# A minibinder at a strand edge of esterase HI_1161

An aspartate sits in a loop just past the end of a short, hydrophobic strand of esterase HI_1161, from Pasteurellaceae. This enzyme is the target, and the starting design is an 85-residue minibinder modeled against that strand and loop.

Target sequence: MIWKTTPNIQELNALCQNCAVSHLGIEFTDYGTDWLAATLEVNERTTQPFGLLHGGVSAALAETVASAAALLCCKKDQIPVGKELTIQHLKPVKQGKVTAKTQLVAADNVEHIWDITLYNERQDICAISQLVLKVIGK

Starting binder sequence: SDVEELKRLLRRLARRAIERGEVDEALNQIVRDEEVRDLLKRKFGGAPMIVDDDEDPPKLIILGEGVTVIAYFDENGEFVIEVER

This is the structural model for those sequences.
Amino acid sequence: MIWKTTPNIQELNALCQNCAVSHLGIEFTDYGTDWLAATLEVNERTTQPFGLLHGGVSAALAETVASAAALLCCKKDQIPVGKELTIQHLKPVKQGKVTAKTQLVAADNVEHIWDITLYNERQDICAISQLVLKVIGK
Amino acid sequence: SDVEELKRLLRRLARRAIERGEVDEALNQIVRDEEVRDLLKRKFGGAPMIVDDDEDPPKLIILGEGVTVIAYFDENGEFVIEVER
């Protein structure tokens, strides 16, 4: 198990109230020994002008789930800060729920690397992403 | 075996670090190495790599499914790899 703090889905969702995360409808859903998951719905708040899920909203989902996971793998006197996000959009999404699952690639006391895979309702991979985070002291 | 392939790769990277006088950075170099990351993705189900530097010596920990690989430089400067099932 990779967690220095065991994920608590209710607490994660409560933490994210009244900010961009909740405004985009991003909700944490589940975790395992080395992964964390979150979802959003495709709707009028998350679509681009032609009715598809906005690629930037997919990126926000990816960054959100990986940043939360990284925080739970840090010591209490450290926080992870996003340094670089890459994302490849593989399939357009027109409707339904999108799920992002993040998994740890590598961590030390300076840097984390997390992979994120985004799935549509059919469980097709619709995007893949990687987040690099810098670990800083509080 | 996949574990033996991983051990050979880790030893090669550790030897390279020794030859370059970069032992203090070696474990951090390994976790950033694309060949190691690719091997773990392909053969170990994407096992994560963690450098635990709260201990002396610092240790690289690779958390595979059903196997944990631990690597470090001992007090004599020797690169040691331990495999736990």
């Amino acid at each position: 198990m990779i967690w220095k703090t065991t994920p608590n889905i209710q607490e994660l969702n409560a933490l994210c109230q009244n900010c961009a995360v909740s405004h985009l409808g991003i909700e944490f859903t589940d975790y395992g020994t080395d992964w964390l998951a979150a979802t959003l719905e495709v709707n009028e708040r998350t679509t681009q002008p032609f009715g598809l899920l906005h690629g930037g909203v997919s990126a926000a989902l990816a960054e959100t789930v990986a940043s939360a996971a990284a925080l739970l793998c840090c010591k209490k006197d450290q926080i992870p800060v996003g340094k670089e996000l890459t994302i490849q959009h593989l399939k357009p999404v027109k409707q339904g729920k999108v799920t992002a699952k993040t998994q740890l690639v590598a961590a030390d006391n300076v840097e984390h690397i997390w992979d994120i895979t985004l799935y549509n309702e059919r469980q097709d991979i619709c995007a893949i992403s990687q987040l690099v985070l810098k670990v800083i002291g509080k | 075996s996949d574990v033996e392939e991983l051990k050979r790769l880790l030893r090669r990277l550790a030897r390279r670090a020794i030859e370059r006088g970069e032992v203090d950075e070696a474990l951090n170099q390994i976790v950033r190495d694309e060949e190691v990351r690719d091997l773990l993705k392909r053969k170990f189900g994407g096992a994560p790599m963690i450098v635990d530097d709260d201990e002396d010596p610092p240790k690289l920990i690779i958390l595979g499914e059903g196997v944990t690989v631990i690597a470090y430089f001992d007090e004599n400067g020797e690169f040691v790899i331990e495999v736990e099932r």

The structures here are computed rather than measured, so every effect on binding is a prediction.

The aspartate is target Asp108. From the binder's second helix, Asn28 hydrogen bonds to it, and Arg32 forms salt bridges with it and with target Glu111. The binder's first strand pairs with the target strand through backbone hydrogen bonds, which link binder Met49 to target Val105 and Ala107, and binder Val51 to target Ala107. Binder Pro48 and Ile50 rest against target Leu104.

In the binder's third helix, Arg37 lies across target Val105 and Ile113, and Lys41 pairs with target Asp115. In the binder loop after the first strand, Asp53 hydrogen bonds to target Asn109, and Asp54 pairs with target Lys75.

Each step applies edits to the reference, the best binder so far, beginning with the starting design.

## The acidic loop and the paired strand

Step 1 introduces p.Asp53Glu and p.Pro58Ile, and predicted affinity increases. Binder Glu53 keeps the packing and hydrogen bonding with target Asn109 and also bonds to that residue's backbone, plausibly through its extra reach. Loop position 58 has no lasting target contact before or after, though its contribution cannot be separated out. Both edits enter the reference.

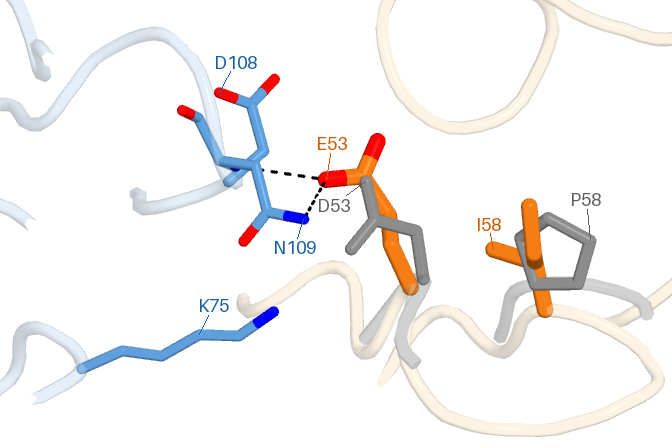
Edits p.Asp53Glu and p.Pro58Ile, with old side chains in gray, new ones in orange, and target Lys75, Asp108 and Asn109 in blue. Only one of the repeated predictions is pictured each time, with dashes for its possible hydrogen bonds; only those that persist from model to model count as bonds in the text.

Step 2 combines p.Pro48Glu, p.Met49Tyr, p.Glu53Ala and p.Asp54Asn, and ranks far lower. The variant has no reliable placement on the target, so only the old contacts offer clues. The binder loop loses the acids that face target Asn109 and Lys75, while a charge replaces the proline against target Leu104 and a ring replaces the methionine against target Ala106. Any of these could matter.

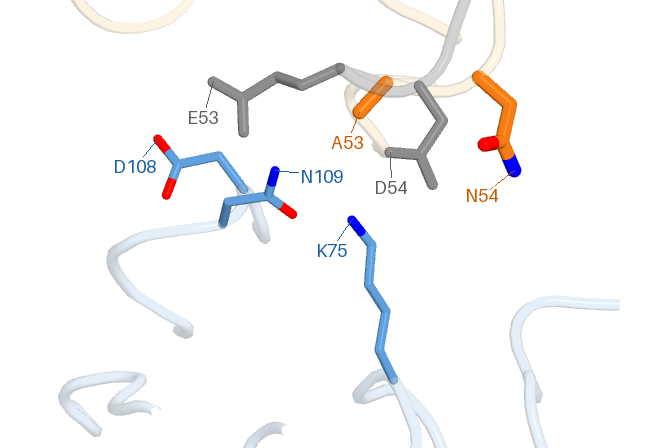
Edits p.Asp54Asn and p.Glu53Ala, overlaid on the reference pose, with target Lys75, Asp108 and Asn109.

In step 3, p.Arg32Tyr, p.Met49Trp, p.Val51Lys and p.Leu63Val are strongly disfavored by the calculation. The bound arrangement is uncertain. Tyrosine lacks the charge that pairs with target Asp108 and Glu111, and larger side chains at binder positions 49 and 51 may crowd the paired strands. Binder Leu63, in the second strand, only grazes target Ile2 in the reference.

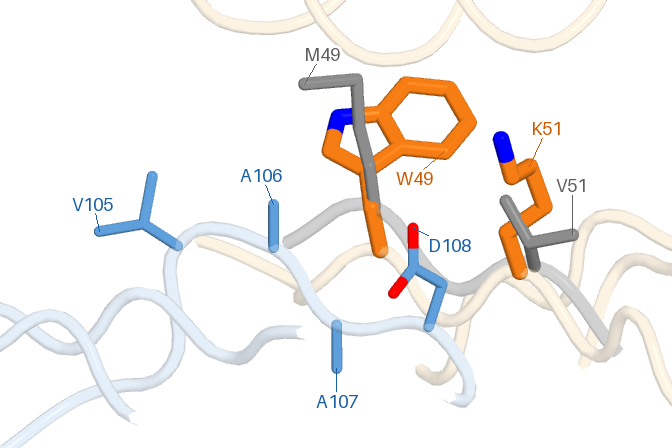
Edits p.Met49Trp and p.Val51Lys beside target Val105, Ala106, Ala107 and Asp108.

Step 4 makes p.Arg37Ile and p.Glu53Asp, and the design ranks higher. Where binder Arg37 leans on target Ile113 in the reference, Ile37 meets target Val105, a natural match of branched hydrophobic groups. The restored Asp53 gives up the bond to the backbone of target Asn109, keeps its other contacts there, and gains a salt bridge with target Lys75. Either edit may supply the benefit, and both are carried forward.

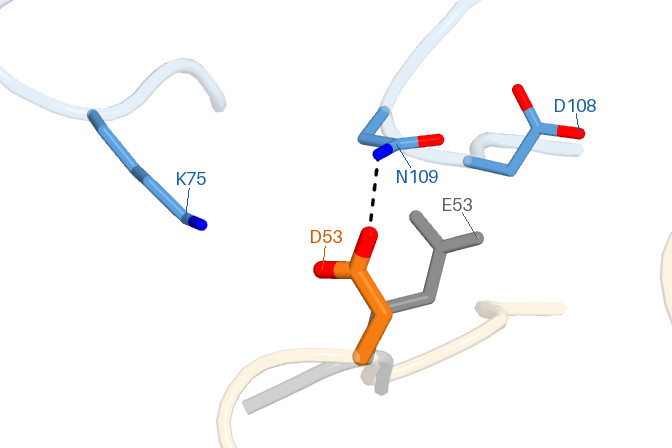
Edit p.Glu53Asp with target Lys75, Asp108 and Asn109.

With p.Gly45Arg and p.Ile50Tyr in step 5, predicted affinity is essentially unchanged. Binder Tyr50 still covers target Ile2 and Leu104 and extends to Ala107, while loop position 45 stays unengaged. Binder Pro48 gains contact with target Asp34, but Asp53 loses its hydrogen bond to target Asn109 and Asp54 its salt bridge to target Lys75. Gains and losses may cancel, and the reference stands.

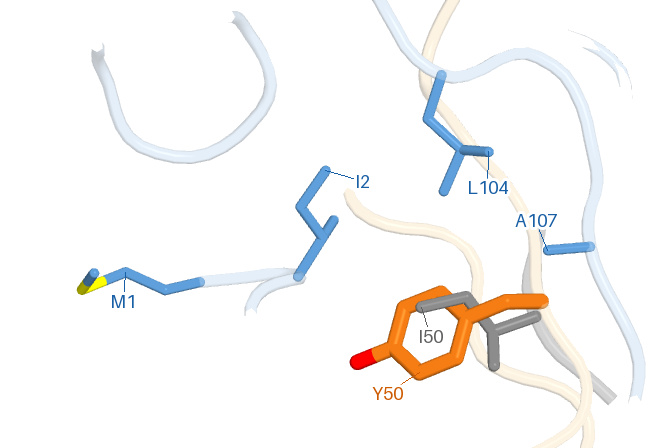
Edit p.Ile50Tyr among target Met1, Ile2, Leu104 and Ala107.

Step 6 pairs p.Met49Ser with p.Leu63Lys, and predicted affinity decreases sharply. No dependable complex emerges. Serine could in principle make methionine's backbone hydrogen bonds, but it offers much less surface to target Ala106. The lysine, meanwhile, puts a charge where leucine lightly brushes target Ile2.

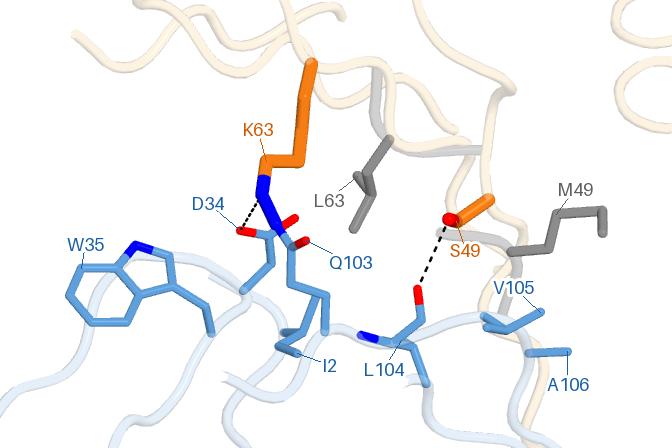
Edits p.Met49Ser and p.Leu63Lys with target residues including Ile2, Leu104, Val105 and Ala106.

Step 7, p.Val31Ile with p.Asp53Ser, ranks far lower. The binder's position is unresolved. A short, neutral serine cannot reproduce the salt bridge to target Lys75 and may fall short of target Asn109. In the second helix, binder Val31 already touches target Ala106, so isoleucine may be too large.

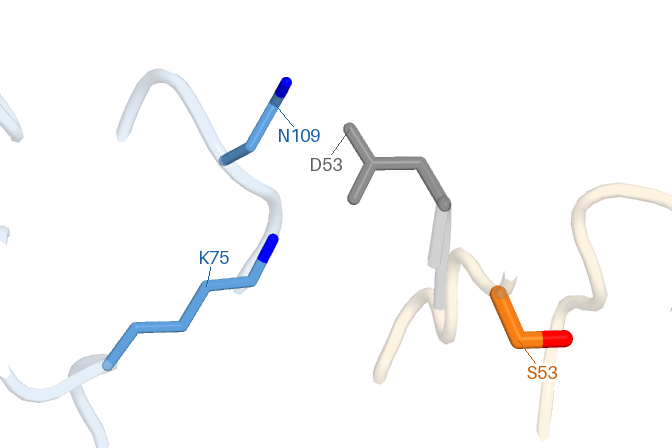
Edit p.Asp53Ser, superimposed on the reference pose, with target Lys75 and Asn109.

The edits of step 8, p.Lys41Asn and p.Asp53Asn, are heavily disfavored by the calculation. Binder Asn41 loses the link to target Asp115. Asn53 still rests on target Asn109, but without the hydrogen bond or the salt bridge to target Lys75, and binder Val51 slips off target Asp108. Asparagine is close to aspartate in shape, which suggests that charge matters at 53, although the loss at 41 could also explain the result.

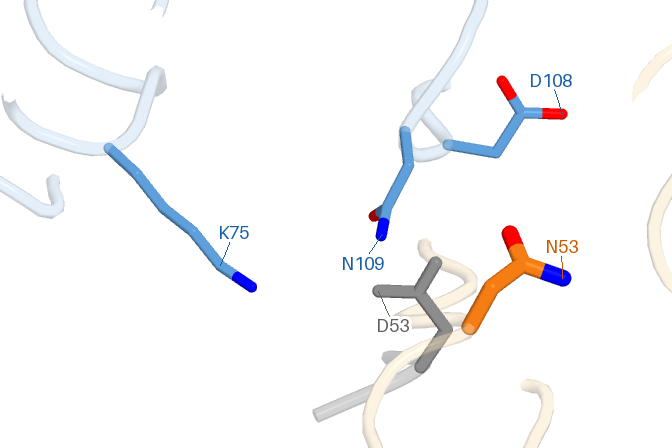
Edit p.Asp53Asn near target Lys75, Asp108 and Asn109.

Step 9 brings p.Arg32Glu and p.Val51Ile, and predicted affinity decreases greatly. The model gives no trustworthy geometry, but an acid facing target Asp108 and Glu111 is likely to be repelled. The extra bulk at binder position 51 may also fit poorly against target Asp108.

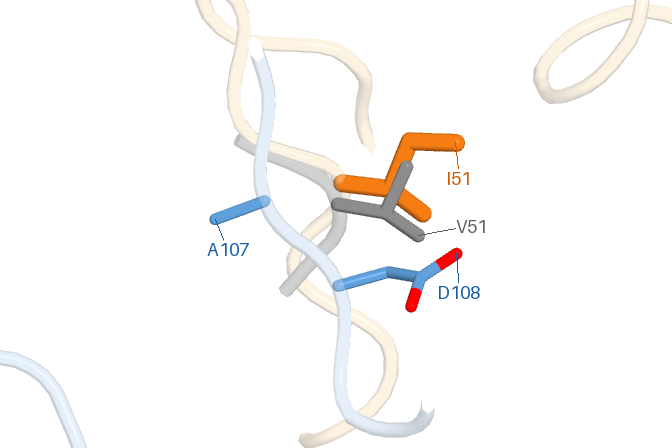
Edit p.Val51Ile beside target Ala107 and Asp108.

## The rim near the target's amino terminus

Step 10 combines p.Val23Arg, p.Gly45Asn, p.Asp54Glu and p.Asp56Glu, and is favored by the calculation. The longer Glu54 switches its salt bridge from target Lys75 to target Lys4, while binder Asp53 stays with Lys75. Giving each acid its own lysine may be better than sharing. Binder positions 23, in the second helix, and 45 and 56, in loops, make no persistent target contact, so contacts cannot explain any part they play. All four edits join the reference.

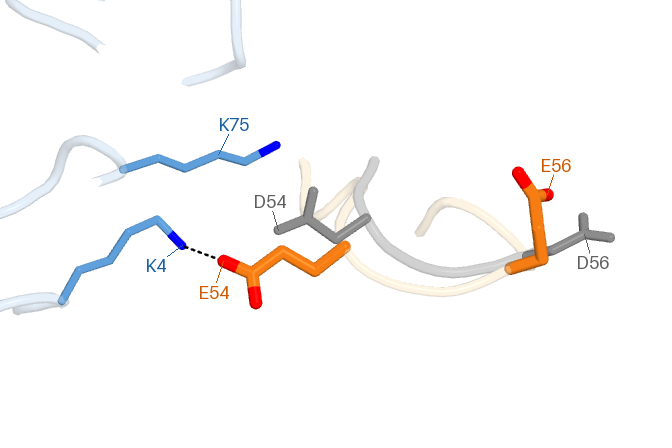
Edits p.Asp54Glu and p.Asp56Glu with target Lys4 and Lys75.

In step 11, p.Ile50Met with p.Asp53Asn ranks far lower. Binder Met50 preserves the packing against target Ile2 and Leu104, and binder Val31 gains contact with target Ala106 and Asp108. Asn53, however, only skims target Lys75 and Asn109, with no salt bridge or hydrogen bond. The missing carboxylate is the likelier cause.

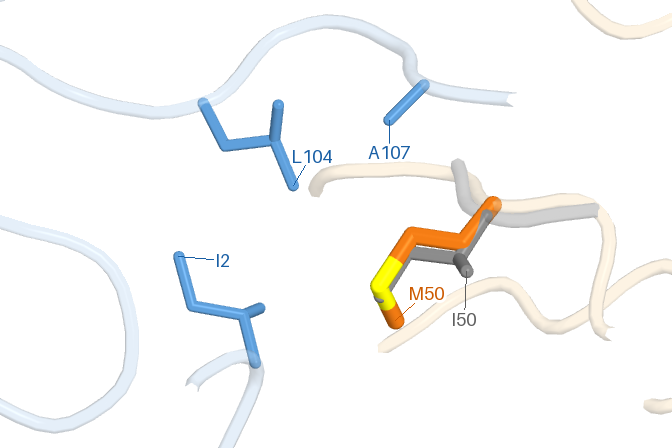
Edit p.Ile50Met with target Ile2, Leu104 and Ala107.

## The helices and the target's acids

Step 12 makes p.Arg32His, p.Lys41Gly, p.Pro48Ser and p.Ile50Pro, and predicted affinity decreases steeply. The binder cannot be placed with confidence. The edits remove the charged partners of target Asp108, Glu111 and Asp115 and alter the residues covering target Leu104. Glycine in a helix and proline in a strand may also destabilize the binder itself.

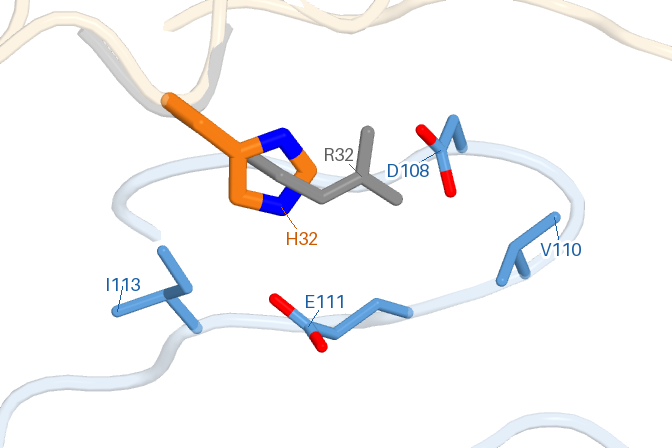
Edit p.Arg32His, overlaid on the reference pose, with target Asp108, Val110, Glu111 and Ile113.

Step 13, p.Arg32Ile with p.Ala47Gln, is strongly disfavored by the calculation. No clear binding mode results. Binder Ala47, in a loop, has only marginal contact with target Val105, so suspicion falls mainly on placing a hydrophobic group where arginine pairs with the target's acids.

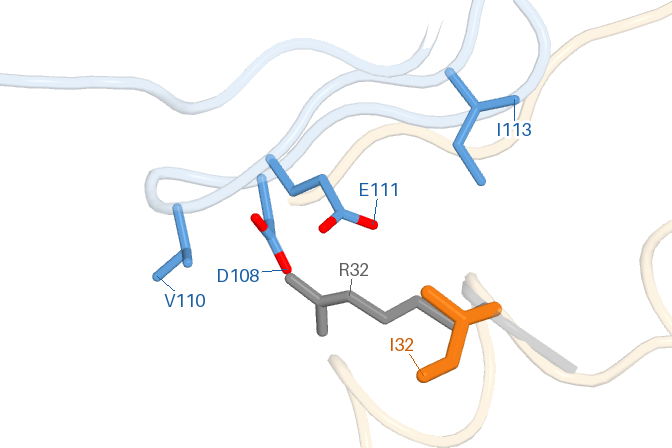
Edit p.Arg32Ile, superimposed on the reference pose, with target Asp108, Val110, Glu111 and Ile113.

With p.Lys41Arg and p.Gly46Leu, step 14 ranks far lower. The new contacts cannot be determined. Arginine keeps the positive charge that faces target Asp115, so charge alone does not explain the result. Its broader tip may fit poorly, or the binder loop near target Leu104 may need glycine's flexibility.

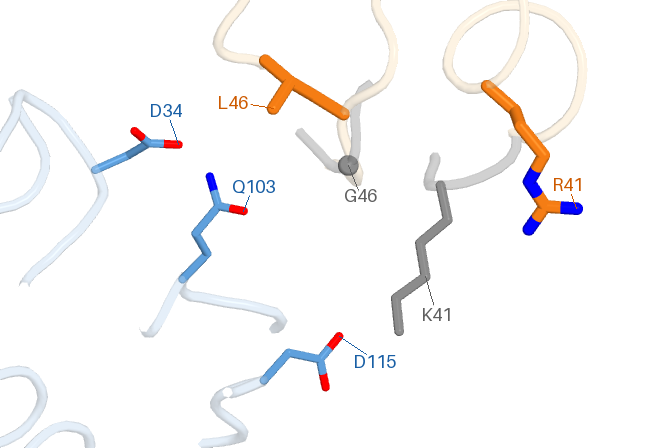
Edits p.Gly46Leu and p.Lys41Arg with target Asp34, Gln103 and Asp115.

Step 15 introduces p.Lys41Gln, p.Pro48Leu, p.Val51Ala and p.Leu63Phe, and predicted affinity decreases greatly. The modeled complex is unreliable. Glutamine cannot form the salt bridge to target Asp115, and alanine offers less packing against target Asp108. Larger groups near target Leu104, Met1 and Ile2 may add strain.

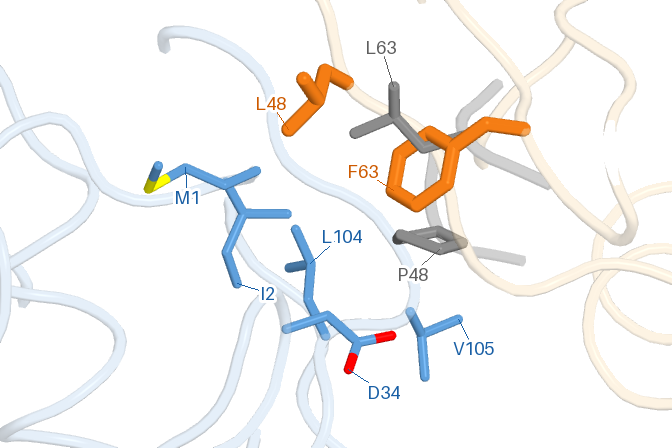
Edits p.Pro48Leu and p.Leu63Phe, overlaid on the reference pose, with target Met1, Ile2, Asp34, Leu104 and Val105.

In step 16, p.Arg32Glu, p.Asp53Ser, p.Glu54Val and p.Leu63Met are heavily disfavored by the calculation. The binder finds no well-defined position. Lost charge complementarity is a reasonable inference: binder position 32 now carries the same charge as the target's acids, and the loop loses its partners for target Lys75 and Lys4.

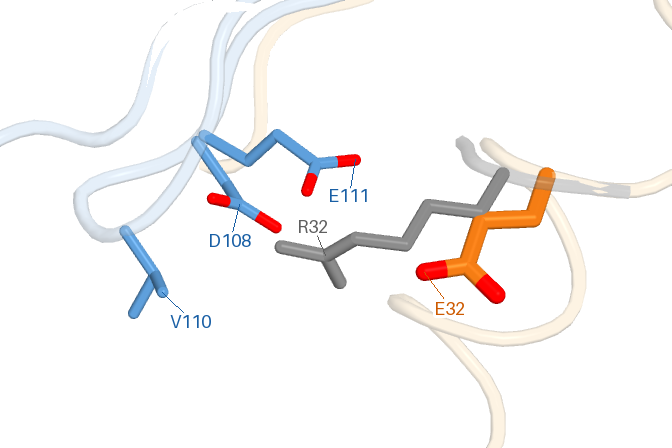
Edit p.Arg32Glu with target Asp108, Val110 and Glu111.

## The hydrophobic patch beside the strand

Step 17 pairs p.Ile50Thr with p.Glu54Arg and ranks far lower. The smaller, more polar Thr50 leaves target Ile2 and only brushes Leu104 and Ala107. Binder Arg54 hardly meets target Lys4, where like charges replace a salt bridge. A new contact between binder Val31 and target Asp108 evidently does not compensate.

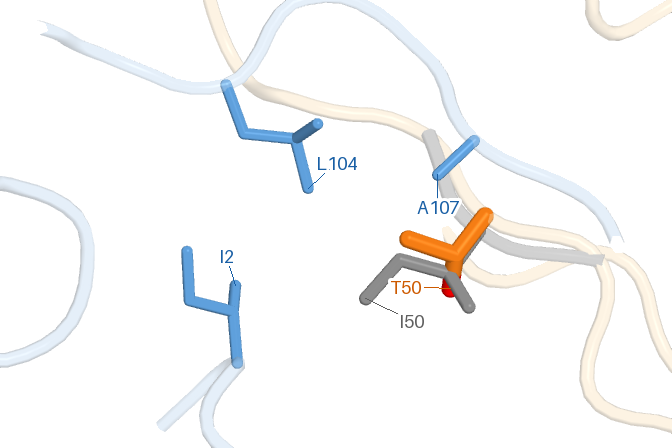
Edit p.Ile50Thr beside target Ile2, Leu104 and Ala107.

Step 18, p.Ile50Val with p.Leu63Lys, ranks about level with the reference, which is retained. Binder Val50 loses packing much as threonine does, and Lys63 gives up leucine's faint contact with target Met1 and Ile2. This tolerance points toward p.Glu54Arg as the larger problem in step 17 and p.Met49Ser in step 6, though neither is tested alone.

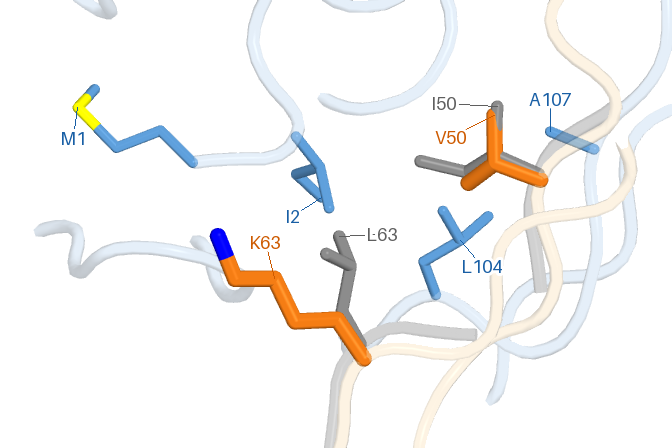
Edits p.Ile50Val and p.Leu63Lys with target Met1, Ile2, Leu104 and Ala107.

Step 19 makes p.Arg32Leu and p.Ile50Val, and predicted affinity decreases. Binder Leu32 settles against target Ile113 but forfeits the salt bridges to target Asp108 and Glu111. Val50 makes the same light contacts as in step 18, so losing the arginine probably accounts for the decline. The new hydrophobic contact may be why it is milder than in other steps that edit position 32.

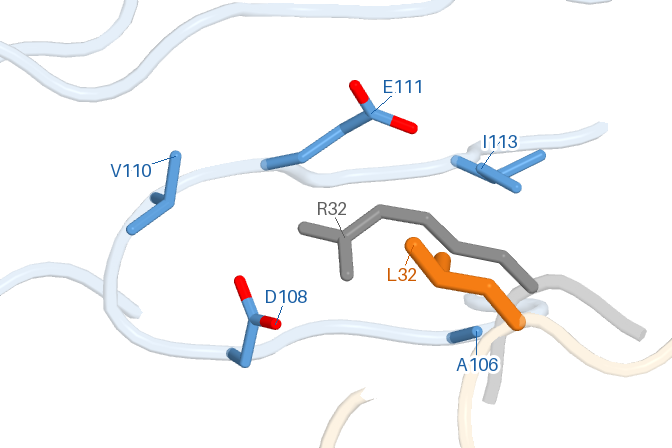
Edit p.Arg32Leu with target Ala106, Asp108, Val110, Glu111 and Ile113.

## The whole interface

The best design is the reference from step 10, which ranks far higher than the start and has a confidently predicted interface. It carries p.Val23Arg, p.Arg37Ile, p.Gly45Asn, p.Asp54Glu, p.Asp56Glu and p.Pro58Ile, with position 53 back at aspartate.

Final binder sequence: SDVEELKRLLRRLARRAIERGERDEALNQIVRDEEVIDLLKRKFNGAPMIVDDEEEPIKLIILGEGVTVIAYFDENGEFVIEVER

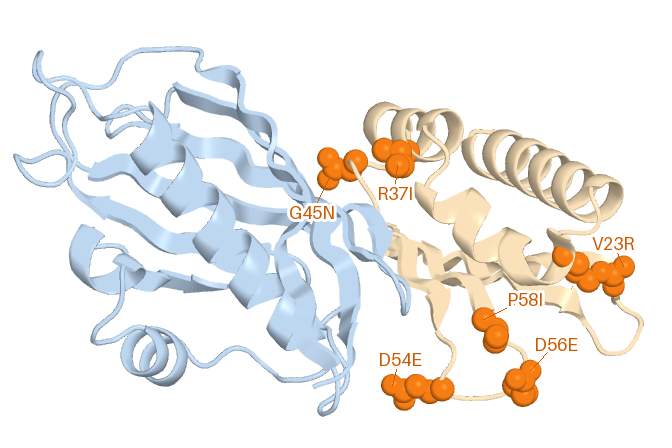
The final complex, with the target in pale blue, the binder in pale orange, and side chains that differ from the start as orange spheres.

The predictions favor a paired strand flanked by complementary charges, although every step combines edits, so preferences at single positions remain inferences. At the center, binder Met49 and Val51 bond to the target backbone, and every variant that changes either ranks far lower. Nonpolar side chains suit the surroundings, with binder Ile37 on target Val105 and binder Pro48 and Ile50 on target Leu104. Position 50 appears to accept valine or tyrosine as well.

Around that center, the predictions favor binder Arg32 opposite target Asp108 and Glu111, and binder Lys41 opposite target Asp115. Binder Asn28 also bonds to target Asp108, but is never varied. In the loop they favor acids, with binder Asp53 serving target Lys75 and Asn109, and binder Glu54 reaching target Lys4. They argue against neutralizing or reversing these charges, resizing the side chains at 49 and 51, or putting proline into the paired strand.